The target is an ankyrin from Fragilariopsis cylindrus CCMP1102.

Target sequence: MGVFKKEDIQRYELLDRLFNYADTRFRFLIEWDPSSLFHRINSGWLPLHLAASESSIRGFRLVFEAGIRYFPNKKGICLLFTTDGYDDTPFQEACGRFGYEEVMKSVEDTLIRNSDTPINTTEALIMAAIDENIHLDCVYFLLRRQPDILHTLLSSKHATVTAMTVDSSTSKAINNNRDSEKRKRKRGI

Starting minibinder: NISDEIYELDERLMDLQEQIIELKKEADDDDDDDDNEEKLKAAKRQFYTVLSRFRDLLREYIFSQ

Modelled complex:
């Protein structure tokens, strides 16, 4: 281990200093350990709670974008609706401080800006259903974001992605040019 | 079966959301402020009750796979 352990990076004092420093320092430390976005400090706060409560709308967007970029398939979007020890979510805190319309604009702009790493809405809904720390508002948000999400989830399973990475035989059957990255899902609503 | 109930609850959630939207529009009517506010609170309670049931069924489905 170099200068210090990952636990030391995730401590409140280190994360608090990140939010009070320039954007470049924050990006550097998150690139070093993106799992910091899920580390809870004082009263169950995630970095996104801290940004929503103590930073500007720009700081909030920066932390949210990091979650979208580094965890597109599972947890990134759900961070917005993760409850702290007071049953408050970063979304609720941000809306109270910045206004609903400004927060929604920031969320949508972030999702559009990161369309080359689109969120896996189905896996996010699975996570929101399993994790009791994720507010029910997340479930409804995801239901309306992708109108065919229930058909997708209830009629198929998620084994295909894993099989593609470990079994070479799967790559010949599916992927070729339909092509994974270029395929855009229609966003309903 | 569980999938059918999940779809039914999704439709119920959309119906409840429409009711909530309509009740918010009616809040501009001075004649019914107290009754309208009680109906809105009841609709919101029902919405989260159904949404909680929806999540529980979805969880059951996921763990049964």

All structures and binding effects described here are computed predictions, and none has been measured.

The first design makes the change Y7E in the binder's first helix, where Y7 lies against target L150 and L154. Predicted affinity stays about the same, so the starting binder remains the working design. E7 still touches L154 but not L150, suggesting that the aromatic ring is dispensable.

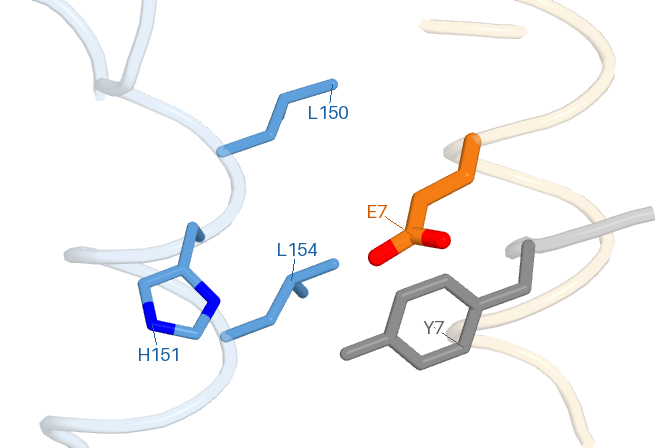
Y7E beside target L150, H151 and L154, with the old side chain gray, the new one orange and target residues blue. Dashes in these pictures mark polar contacts in a single prediction; only those that persist from model to model count as bonds in the text.

M14F + Q17G alters two more residues of that helix: M14 rests on target R144, and Q17 on target Y140. The modelled interaction gets stronger, and this becomes the working design. The binder shifts, with F14 against R144 and G17 only grazing Y140. A flat ring may suit the arginine, and glycine may allow a closer approach, but the effects cannot be separated.

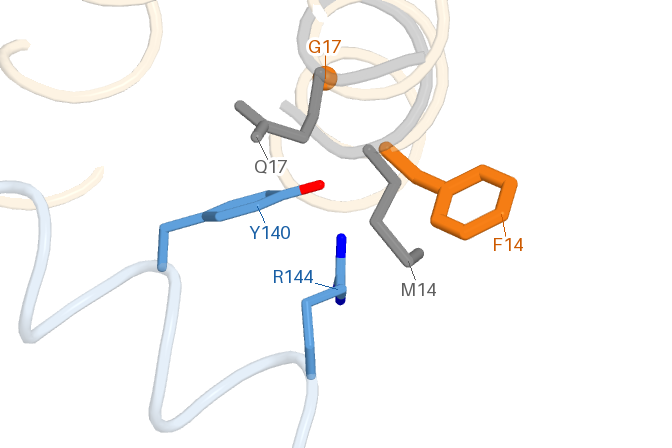
M14F + Q17G with target Y140 and R144.

Next comes Y7E + G17D + Y48F + L51M. Y7 and G17 sit as described. In the second helix, Y48 hydrogen-bonds to target D137, and L51 contacts target L136, V139 and Y140. Predicted affinity holds level, and the changes are dropped. F48 gives up its hydrogen bond and leans on L136, D17 gains one to Y140, and M51 keeps leucine's partners. Gains and losses may cancel.

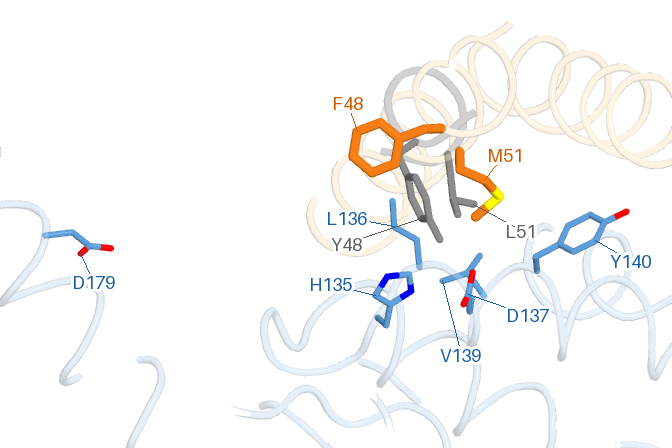
L51M and Y48F near target L136, D137, V139 and Y140.

K41R replaces a second-helix lysine that has no stable contact with the target. The result is an equally good predicted binder and is not kept. R41 keeps the charge and also finds no partner, while a new contact between binder Q65 and target K157 brings no evident gain.

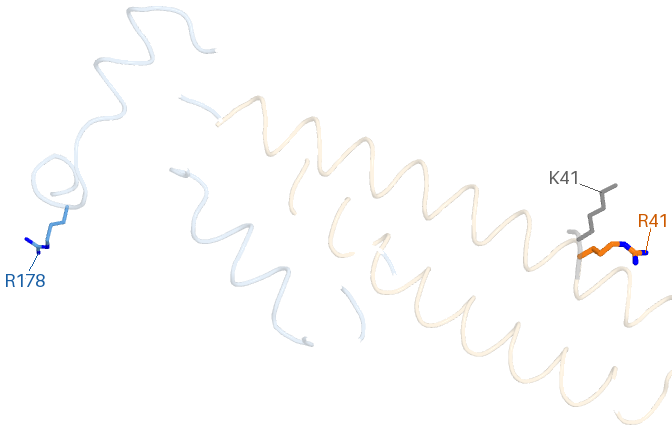
K41R with target R178.

D31N removes a charge from the binder's loop, at a residue that makes no lasting target contact. The modelled interaction is essentially unchanged, and D31 stays. Although the binder shifts, N31 remains clear of the target, which probably explains the indifference.

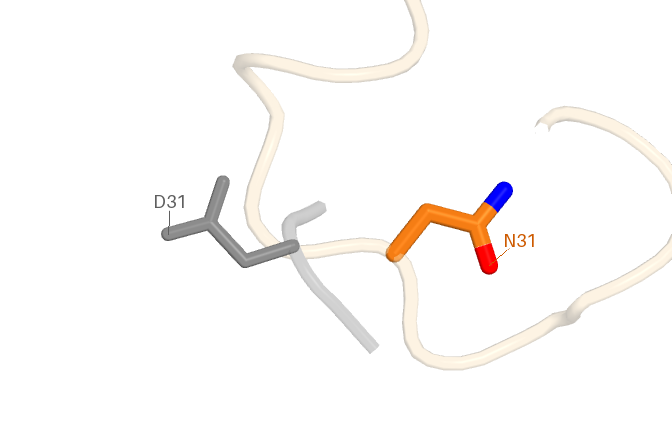
D31N, with no target residue close enough to draw.

R55D + R59M replaces two arginines of the second helix. R55 lies against target A129 and L136, while R59 touches A129 and hydrogen-bonds to its backbone. Predicted affinity decreases sharply, and the pair is rejected. The model cannot place this binder reliably, so its contacts are unknown. Losing R55's long side chain, R59's hydrogen bond or their positive charge could each contribute.

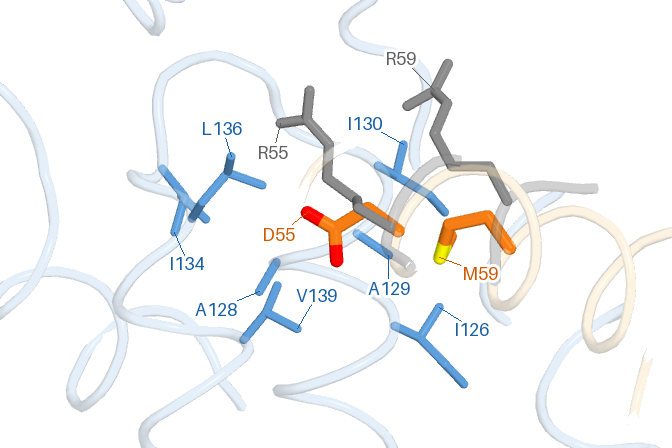
R55D + R59M near target A129, I130 and L136.

R55L + R59W puts hydrophobic residues in place of the same arginines at target A129 and L136. This is a far poorer predicted binder, again with no dependable placement, and it is discarded. Hydrophobic bulk apparently cannot replace this pair, though neither design shows which arginine matters more.

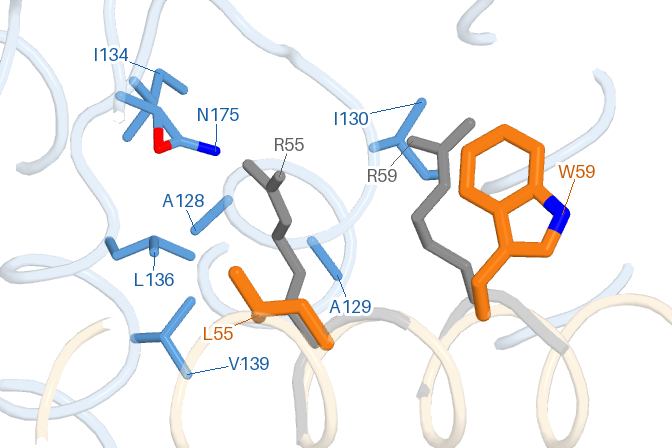
R55L + R59W near target A129, I130 and L136.

The next design is Y7I + D28M + F47Q + R55K. Y7 touches target L150 and L154, D28 has no steady partner, F47 meets target Y140, and R55 lies on target A129 and L136. Predicted affinity barely moves, leaving the working design as it is. I7 retains only L154 and Q47 all but leaves Y140, while K55 keeps arginine's contacts. With R59 still present, another long, positive side chain seems adequate at 55.

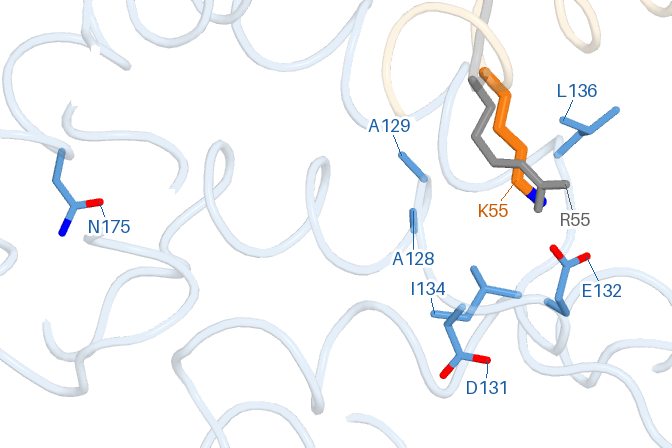
R55K with target A129, E132 and L136.

L13A shortens a first-helix residue that presses on target Y140. The modelled interaction gets stronger, and the change is carried forward. A13 still touches Y140, but the binder settles differently: its Y48 gains a hydrogen bond to target Q92, R59 forms a salt bridge with target E132, and D10 reaches target L143, while L51 leaves target V139. The leucine may have been propping the binder away from a better fit.

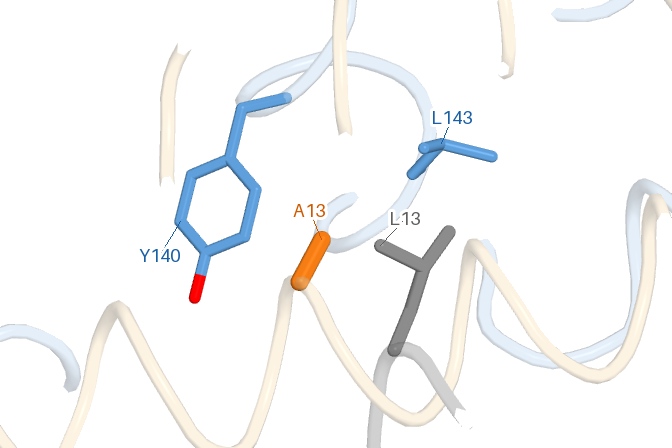
L13A beside target Y140 and L143.

F54W enlarges a second-helix ring nestled among target V139, L143 and L150. Predicted affinity is about the same, so F54 stays. W54 keeps those partners and adds target L125, but binder L58 loses L125 and D10 loses L143. The larger ring seems merely to take over contacts from its neighbours.

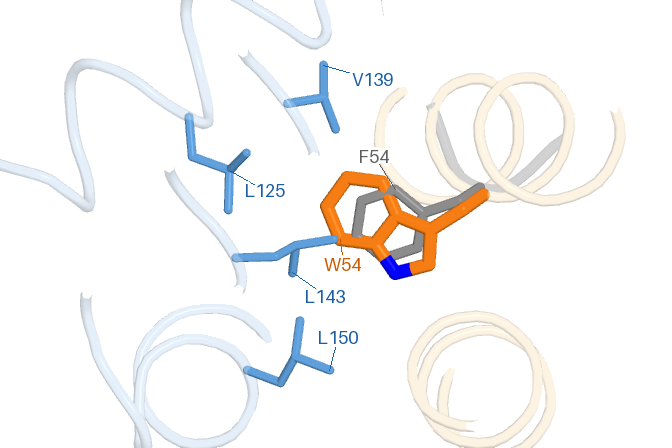
F54W among target L125, V139, L143 and L150.

In Y7R + D10S + D31P + S52G, the outgoing Y7 touches target L150 and L154 and now hydrogen-bonds to the backbone of target H151. D10 contacts target L143 and L150 and forms a salt bridge with target R144. D31 has no regular contact, and S52 grazes target L136. This is a better predicted binder and becomes the working design.

R7 keeps only L154, and the other new residues make little or no contact. However, binder E18 takes over the salt bridge to R144, and F14 spreads onto target Y140 and L143. That rearrangement may explain the gain, though no single change can be credited.

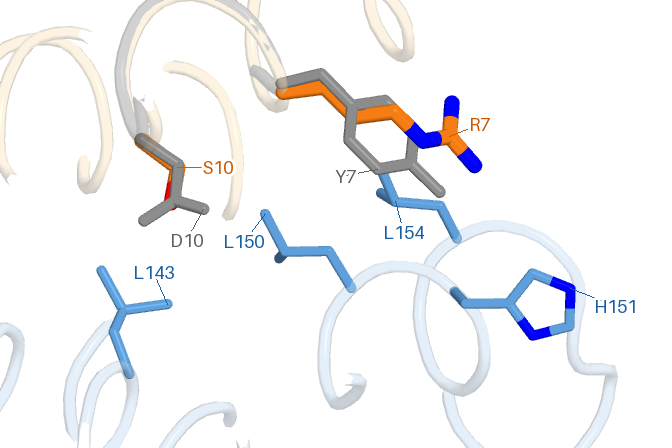
Y7R and D10S with target L143, L150, H151 and L154.

E8F + D56R changes E8, which has no settled target contact, and D56, which sits near the like charge of target E132. The modelled interaction is no stronger or weaker, and neither change is kept. Neither new residue finds a steady partner, and removing the apparent repulsion yields no visible benefit.

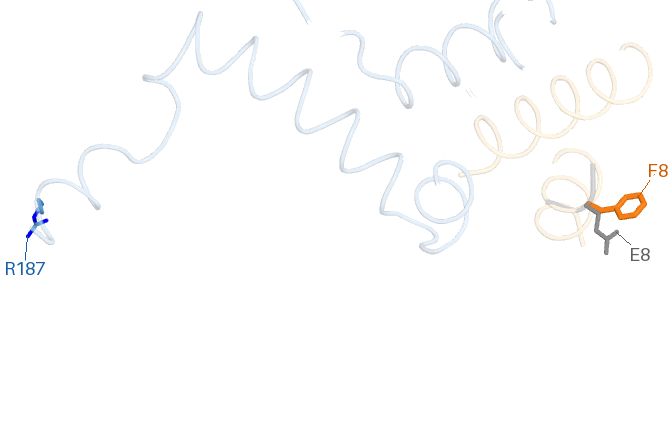
E8F with target R187.

F63Q swaps a ring lying on target I130, near the binder's C-terminus, for a polar side chain. Predicted affinity is much as before, and the working design stands. Q63 makes no lasting contact, so the I130 contact looks peripheral.

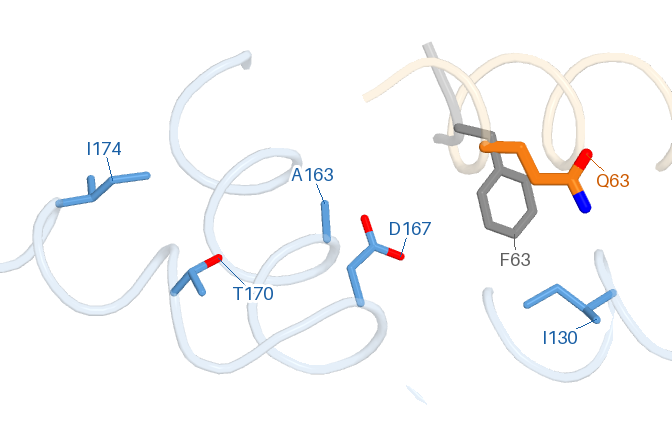
F63Q near target I130, A163 and D167.

G17V + L57P changes a residue in each helix. G17 skims target Y100 and Y140, and L57 has no consistent target contact. The modelled interaction gets much weaker, and the design is dropped. No trustworthy binding arrangement emerges. Proline probably disrupts the second helix beside the interface residue L58. Valine might also crowd the tyrosines, although glutamine and aspartate have both fitted at 17 in earlier designs.

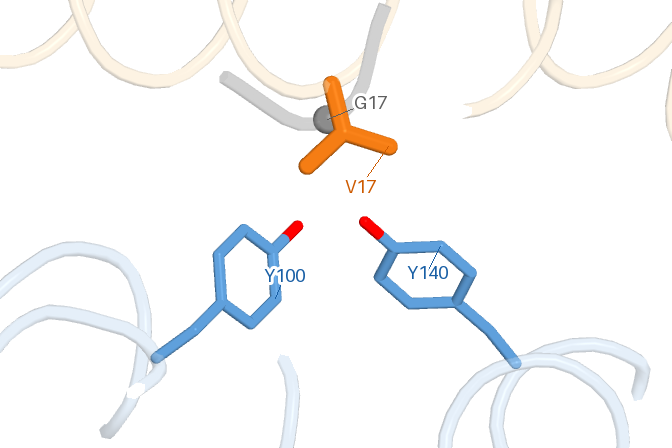
G17V with target Y100 and Y140.

F54Y + E60M adds a hydroxyl to the ring among target V139, L143 and L150, and replaces E60, which lacks a steady partner. Predicted affinity decreases, so both changes are left behind. Y54 loses L150 and the binder shifts, pulling I6 and R7 off target L154 and A13 off target Y140. Since tryptophan fits here, a hydroxyl in a hydrophobic site is a likelier cause than size, though the effect of M60, which makes no steady contact, is not isolated.

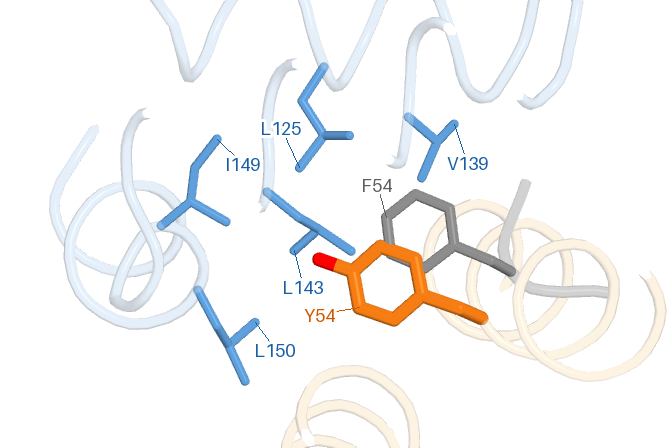
F54Y among target V139, L143 and L150.

R7Y + F47Y introduces tyrosines where R7 touches target L154 and F47 touches target Y140. The outcome is a comparable predicted binder, which is not adopted. Y7 meets target L150 instead of L154, and Y47 stays on Y140. Both positions appear permissive, which also hints that R7 was not the source of the earlier gain.

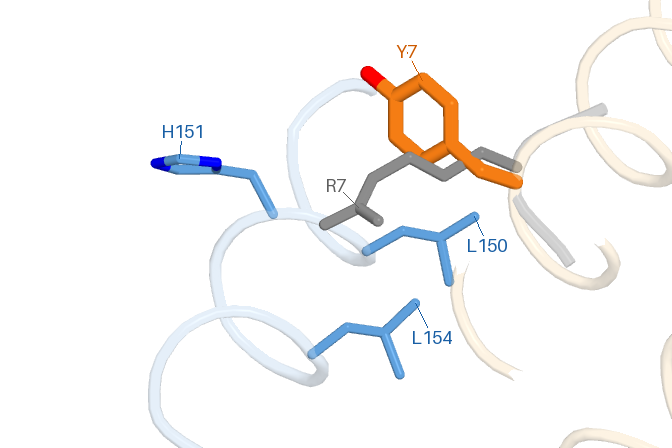
R7Y with target L150, H151 and L154.

The best design overall carries Y7R + D10S + L13A + M14F + Q17G + D31P + S52G. It is a far better predicted binder than the starting sequence, with a confidently modelled interface.

Final minibinder: NISDEIRELSERAFDLGEQIIELKKEADDDPDDDDNEEKLKAAKRQFYTVLGRFRDLLREYIFSQ

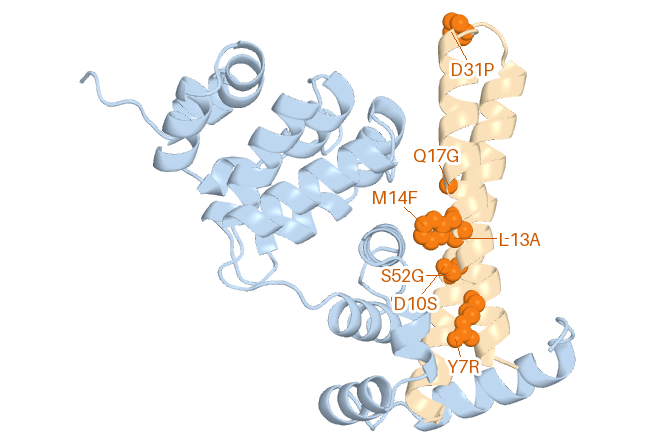
The final complex, with the target pale blue, the binder pale orange and side chains that differ from the start as orange spheres.

The predictions favor a binder that lays two intact helices over the target's largely hydrophobic face. On the second helix, that means a nonpolar aromatic at 54 for target V139, L143 and L150, with leucine or methionine at 51 against target L136 and Y140. Binder L58, Y61 and I62, never varied, extend the cover to target L125, I126, L153 and L154, and Y48 supplies hydrogen bonds to target Q92 and D137. Long, positive side chains are favored at 55 and 59, near target A129 and E132.

On the first helix, the predictions prefer a small residue at 13 against target Y140, the only gain traced to a single change. Small residues at 10 and 17 also feature in the best design, alongside F14 on target Y140, L143 and R144, and E18 paired with R144. Binder positions 7, 47 and 63 look tolerant, and the single changes away from the interface offer little. The predictions argue against replacing both arginines with acidic or hydrophobic residues and, less certainly, against proline within the second helix or a hydroxyl on the ring at 54.